Changing a minibinder against a bacterial pseudouridine synthase

The surface this binder covers on its target, a bacterial pseudouridine synthase, consists mostly of loops, with a helical stretch and a few strand residues alongside. The binder is a helical miniprotein of 86 residues.

Target sequence: MKNKSYYITYKPYNVINQFTGEEGQITLASLFDFPKDVYPVGRLDLDSEGLLLLTNDTTINNRLLNPKFKHEKEYWIQVDGEINEEALAKLRKGVKIRIDKKELTTRPAKAEKLTETPDLPERNPPIRFRANIPTSWISLTITEGKKHQVRKMTAAVGFPTLRLVRVRMQGLYLENMQIGEVRELEESEVFEKLFGQ

Starting binder: MKEELKEFREKYPKEIEKLKAKRKEHEPIPEEDKELIAFQEKLVDVIAKEMPDLDKDYYRDEENRDVIMFQLFGALEAFFEELDEQ

This is the structural model for those sequences.
Amino acid sequence: MKNKSYYITYKPYNVINQFTGEEGQITLASLFDFPKDVYPVGRLDLDSEGLLLLTNDTTINNRLLNPKFKHEKEYWIQVDGEINEEALAKLRKGVKIRIDKKELTTRPAKAEKLTETPDLPERNPPIRFRANIPTSWISLTITEGKKHQVRKMTAAVGFPTLRLVRVRMQGLYLENMQIGEVRELEESEVFEKLFGQ
Amino acid sequence: MKEELKEFREKYPKEIEKLKAKRKEHEPIPEEDKELIAFQEKLVDVIAKEMPDLDKDYYRDEENRDVIMFQLFGALEAFFEELDEQ
């Protein structure tokens, strides 16, 4: 019962990042019968999808929570419009955004336009079809995670987010997981992929 | 640092036990438990002393209180384990 457990999931769109919610809300409890002492490390917004790590290992929780280690998180983002190199350069350099009436400049980031539609499952529900309005996909890697930061960054450069999928935390990847899939990982794999141990 | 963790544990035994029980059972933090809700700020403050670069605004978010408080509590428990090691 005190054994350490490690899970990853492809958190679906419109699933609350907790185990309980109000009537009609879909929670993490709907995905898998997680051990009662297992909890998510970090969070994804209700309207975001992708990689979520869950564990009862408080050491993992501490190391990923501490911002001094600047752990990388990579997102694949479908944006409104055909993104250009000027916007990507701004994302890389740092962007002024507002959070709770405070202005800040984001840290340097990695940002690239994806040349092909990424190999991701279709979102459920699908992104609303919009004839004659182009979209494009980018990869954005950040080492911070302020409230709604990715959405604010893309909006600030003129290309608002339509779909947001976290695909990586350090060396831990979403890979070919299906939406709502849960996988249990071995401790050695988790430590190797997160911390190179 | 160690003294502050010891003082914190002694000062808030009720809140710590409540969070431990809620976390263990996947139960929400009740909106009517004002003292436990107010404990969020206390958690942020004590963890920030151990992690000076902690984004306090991120962890003061009321919209996602359960997730935030259980994450902070997990960190606190790890510090307590380090404190209690022989």

All structures and all changes in binding described here are computed predictions, not measurements. Each variant is made from the running best, initially the starting binder, and ranked against it. Changes are always to the binder.

1. What does F79V do, shrinking a helix 5 phenylalanine that only grazes target N62? Result: The variant ranks about level and is not kept. The valine has no lasting contact, while binder L72 and A75 gain contacts and others fade. The ring appears dispensable here.

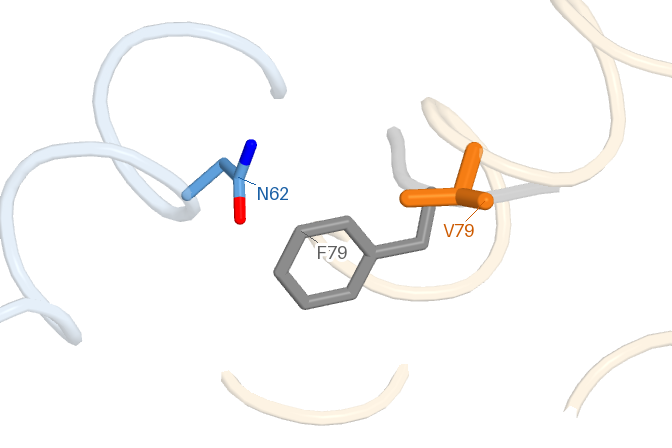
F79V beside target N62, with the old side chain in gray, the new one in orange and target residues in blue. Dashes in these pictures mark polar contacts in a single prediction; only those that persist from model to model count as bonds in the text.

2. How does D55W/Q71D fare, given that D55 forms a salt bridge with target K146 and Q71 hydrogen-bonds with target G42 and N61? Result: It ranks far lower, and the binder cannot be placed reliably. Losing the charge pair or pressing an acid against the target's backbone could each be responsible.

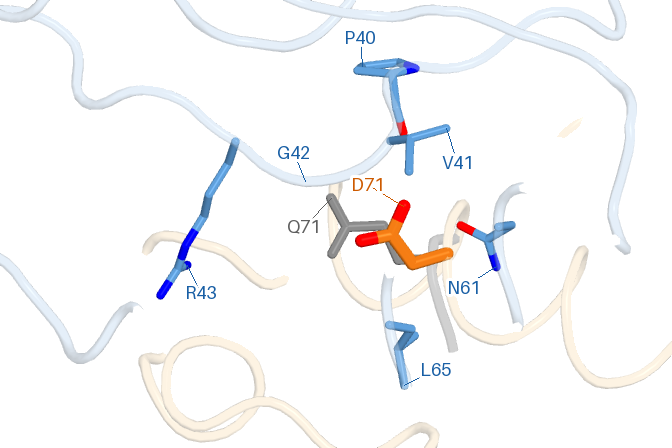
Q71D laid onto the earlier design's pose, near target G42, R43 and N61.

3. Does L54I matter, where a loop leucine rests against target L65? Result: The ranking is essentially unchanged, and leucine stays. Isoleucine meets the same partner, suggesting that either hydrophobic shape serves.

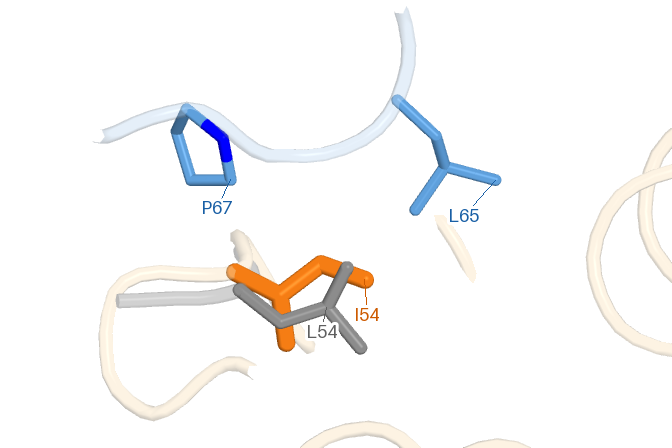
L54I with target L65 and P67.

4. What about E25R, which reverses a helix 2 charge in faint contact with target K36? Result: It ranks about the same and is set aside. Arginine is just as marginal a neighbor of K36, so charge probably counts for little at this position.

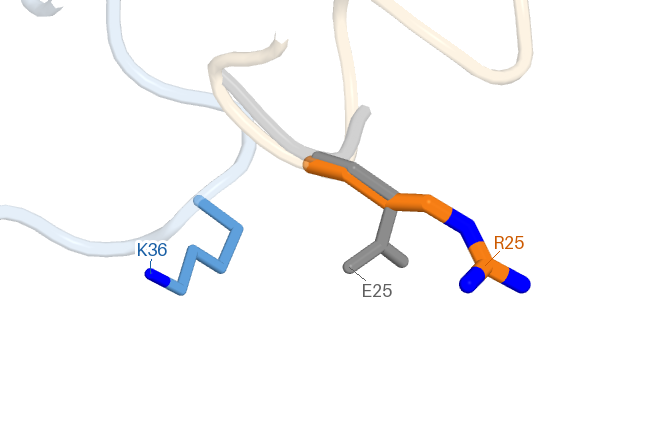
E25R next to target K36.

5. What follows from D66I, at a helix 5 aspartate that brushes target Q18 and T20? Result: The variant ranks alongside the running best, which stands. Isoleucine settles against Q18, but this added contact brings no evident benefit.

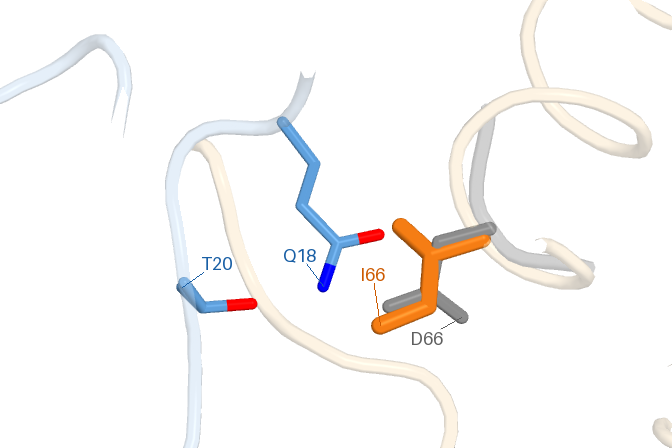
D66I with target Q18 and T20.

6. What happens with D61W, replacing a loop aspartate that forms a salt bridge with target R43? Result: This variant ranks lower and has no dependable placement. Tryptophan removes a negative charge beside a basic part of the target, and its bulk may also be hard to accommodate.

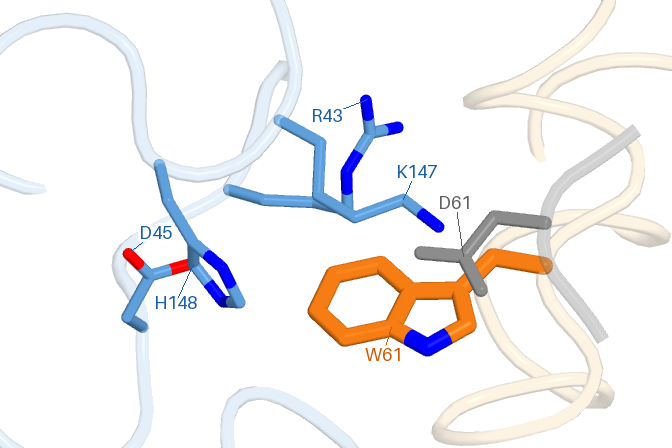
D61W among target R43, D45, K147 and H148.

7. How does the binder respond to N64G, at a loop asparagine that lightly meets target R43? Result: It ranks far lower, with its position on the target uncertain. So slight a contact does not explain the drop. Glycine may loosen the loop leading into helix 5.

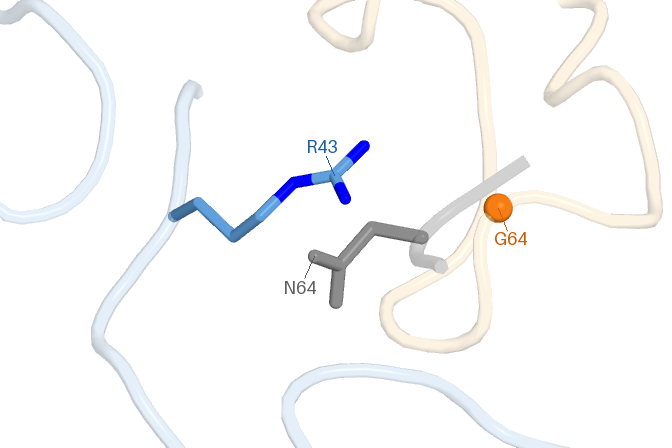
N64G near target R43.

8. What comes of Q71E/G74A in helix 5, where Q71 hydrogen-bonds to the backbone of target G42 and G74 skims target T58 and N61? Result: The pair ranks far lower and yields no trustworthy complex. Glutamate cannot donate a hydrogen bond as glutamine does, and the added methyl at 74 may crowd the interface, but their effects cannot be separated.

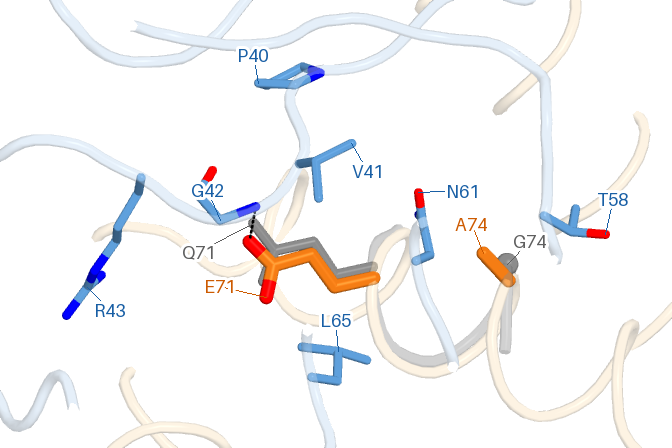
Q71E/G74A with target G42, T58, N61 and their neighbors.

9. Does E81T make a difference, shortening a helix 5 glutamate that just reaches target T58? Result: The ranking hardly moves, and the change is dropped. Threonine makes no persistent contact, consistent with a peripheral position.

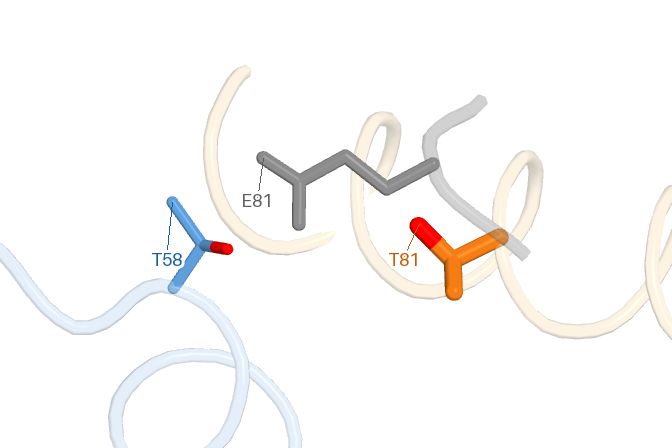
E81T beside target T58.

10. What is the effect of L72K, at a helix 5 leucine in slight contact with target L65? Result: The variant ranks far lower, and no clear binding arrangement emerges. The leucine may support the binder's own packing or shelter a hydrophobic patch, and a charge would suit neither role.

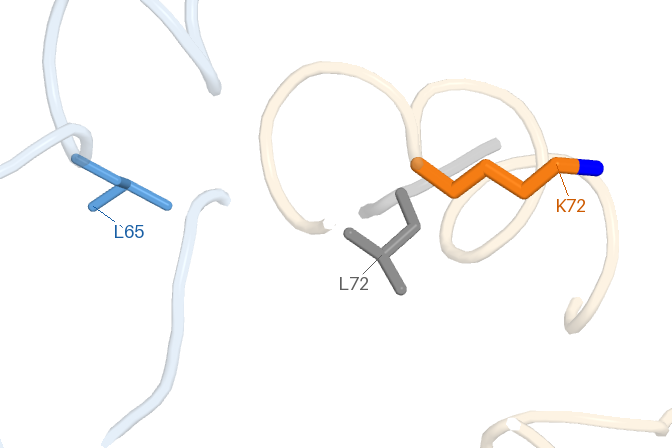
L72K near target L65.

11. Where does D55Y rank, putting tyrosine in place of the loop aspartate paired with target K146? Result: It ranks far lower, without a reliable placement. This single change shows that position 55 is sensitive in itself, probably through loss of the salt bridge, the bulk of a ring, or both.

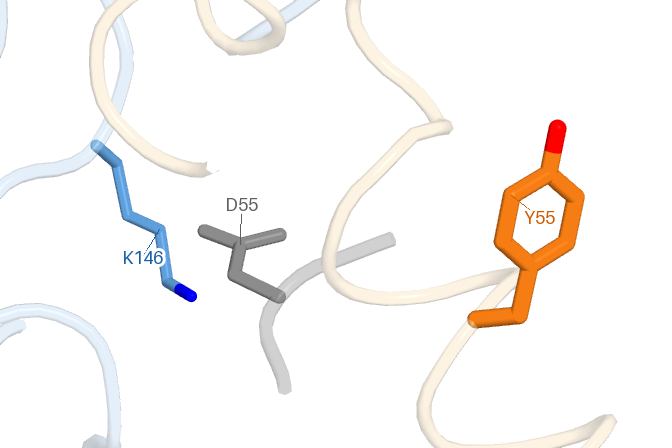
D55Y laid onto the earlier design's pose, beside target K146.

12. What does D55T/N64T do, exchanging both the partner of target K146 and the asparagine bordering target R43 for threonine? Result: It ranks far lower, and its contacts cannot be assigned with confidence. Threonine lacks the charge of D55, and its branching may distort the loop at 64. Either could account for the fall.

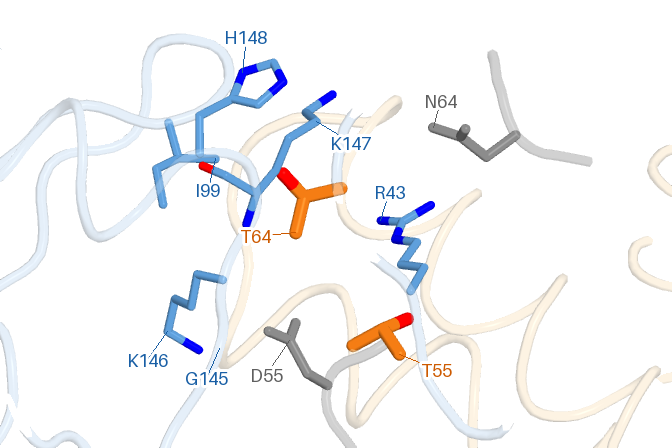
D55T/N64T laid onto the earlier design's pose, near target R43, K146 and K147.

13. How does K22L/L72R compare, when K22 in helix 2 only grazes target Y39 and L72 brushes target L65? Result: The variant ranks far lower, with no convincing fit, so the starting binder remains the running best. The resemblance to L72K suggests that positive charge at 72 is the trouble, although the effect of K22L is not isolated.

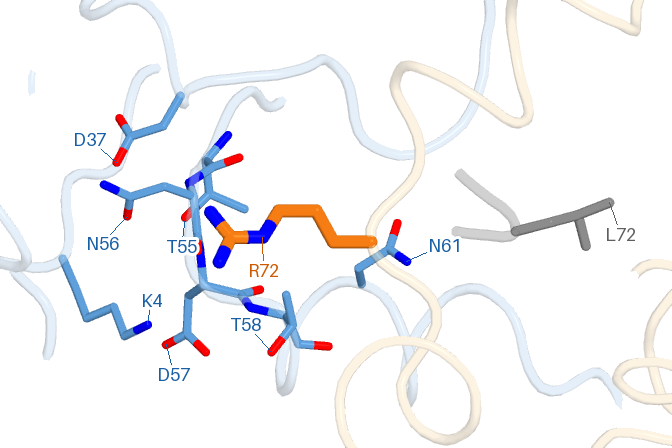
L72R laid onto the earlier design's pose, with target residues including T55, N56, D57 and T58.

14. What about K22L/Y58D, which alters the lysine near target Y39 and a helix 4 tyrosine that hydrogen-bonds to target R43 and lies against R43, G145 and K146? Result: It ranks higher and becomes the running best, carrying both changes forward. D58 keeps the backbone hydrogen bond to R43 and adds a salt bridge with K146, while L22 has no lasting contact. Binder L54 shifts from target L65 to P67, binder D61 loses its salt bridge with R43, and binder I68 draws back from that arginine. An acid facing this basic patch is the likelier source of the gain, but neither change is tested alone.

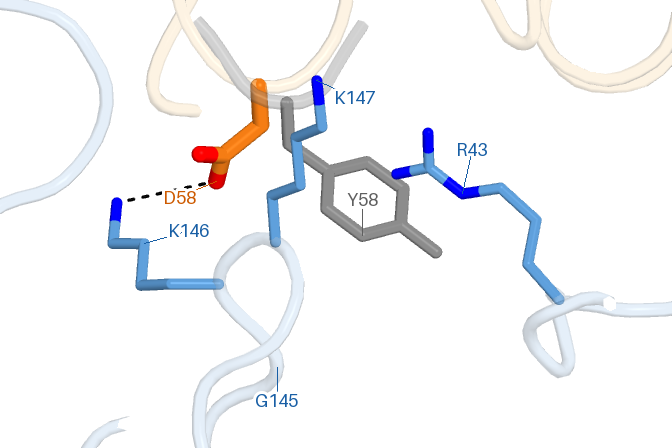
Y58D among target R43, G145, K146 and K147.

15. What happens under D55E/A75L, lengthening the acid paired with target K146 and enlarging a helix 5 alanine that skims target N61, N62 and L65? Result: The pair ranks far lower and is discarded. E55 bridges to target K102 as well as K146, and L75 presses against all three neighbors. However, binder M51 loses target L65, and binder D53 and L54 lose target P67. One or both longer side chains may push this binder loop away, costing more than the new contacts return.

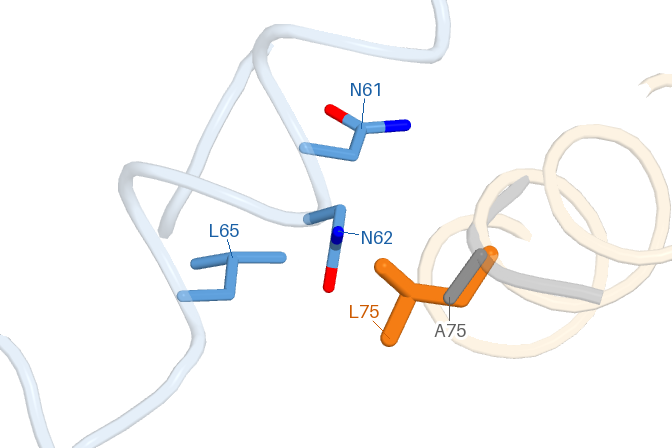
A75L with target N61, N62 and L65.

16. How does I68D fare, at a helix 5 isoleucine now only loosely touching target R43? Result: The variant ranks higher and takes over as the running best. D68 forms a salt bridge with R43, binder N64 closes against the same arginine, and binder A75 engages target N62. Some contacts lapse, including that of binder H26 with target Y39. The likely explanation is that a carboxylate complements arginine better than a hydrocarbon does.

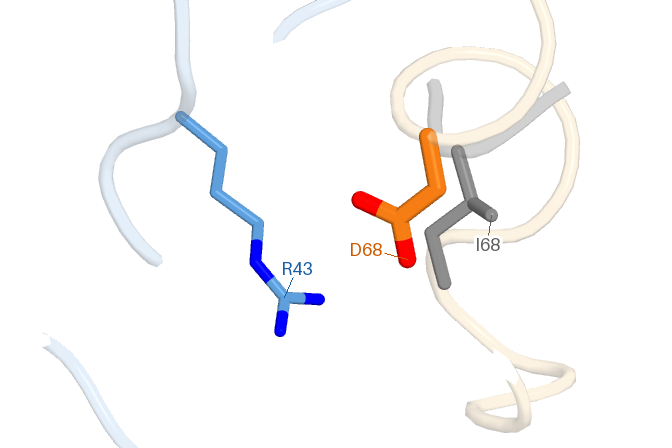
I68D beside target R43.

17. Does E27G matter, removing a loop side chain that has no regular contact with the target? Result: It ranks higher and is kept. Glycine itself only brushes target T20. Elsewhere, binder L54 regains target L65, binder V67 meets target G42, and binder Q71 moves its hydrogen bond from the backbone of G42 to that of target N61. The local contacts do not explain the gain, though a more flexible loop might let the binder settle differently.

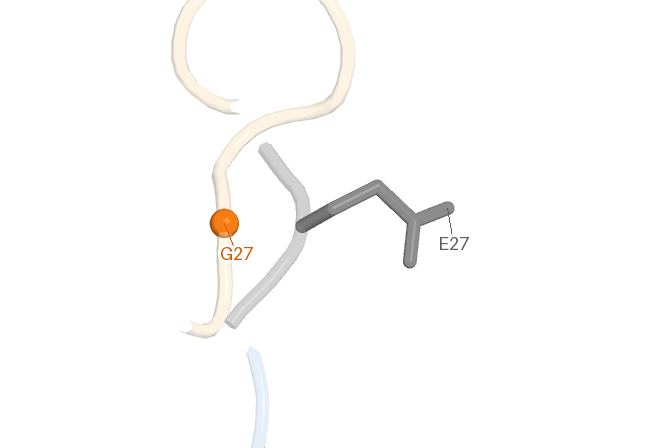
E27G, with no target residue close enough to be drawn.

The overall best design is K22L/E27G/Y58D/I68D. It ranks far higher than the start, and its interface is predicted with confidence.

Final binder: MKEELKEFREKYPKEIEKLKALRKEHGPIPEEDKELIAFQEKLVDVIAKEMPDLDKDDYRDEENRDVDMFQLFGALEAFFEELDEQ

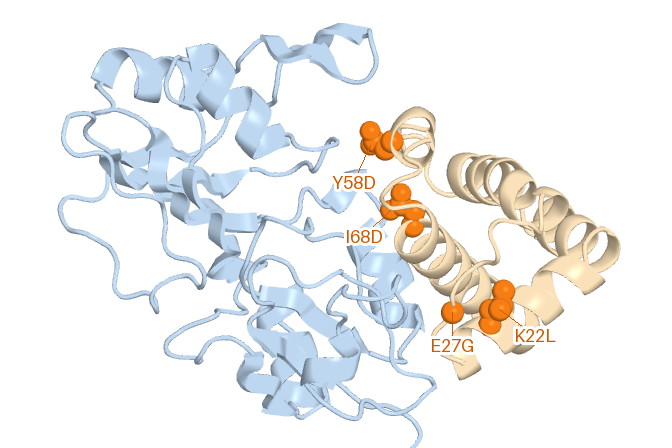
The whole final complex, with the target in pale blue, the binder in pale orange and side chains that differ from the start as orange spheres.

What does this target want from a binder? The predictions favor short acidic side chains facing its basic patch. Binder D55 and D58 pair with target K146, D57 with K102, D68 with R43, and D61 with both R43 and K147.

Beside these charges, they favor hydrophobic cover: binder M51, L54 and Y59 on target L65, and binder F70 on target Y39. Along helix 5, the neutral amide of Q71 hydrogen-bonds to target N61, while the small A75 and A78 fit close to target N62. At the other binder loop, H26 hydrogen-bonds to the backbone of target P35, K36 and V38, with glycine preferred to glutamate at neighboring position 27.

The predictions disfavor aromatic replacements at binder positions 55 and 61, glycine at 64 and positive charge at 72. An acid at 71 and larger residues at 74 or 75 are also suspect, though they appear only in paired changes. The substitutions tried at 25, 54, 66, 79 and 81 make little difference. Slight contact alone is no sign that a position is free to change, since the predictions strongly favor keeping N64 and L72.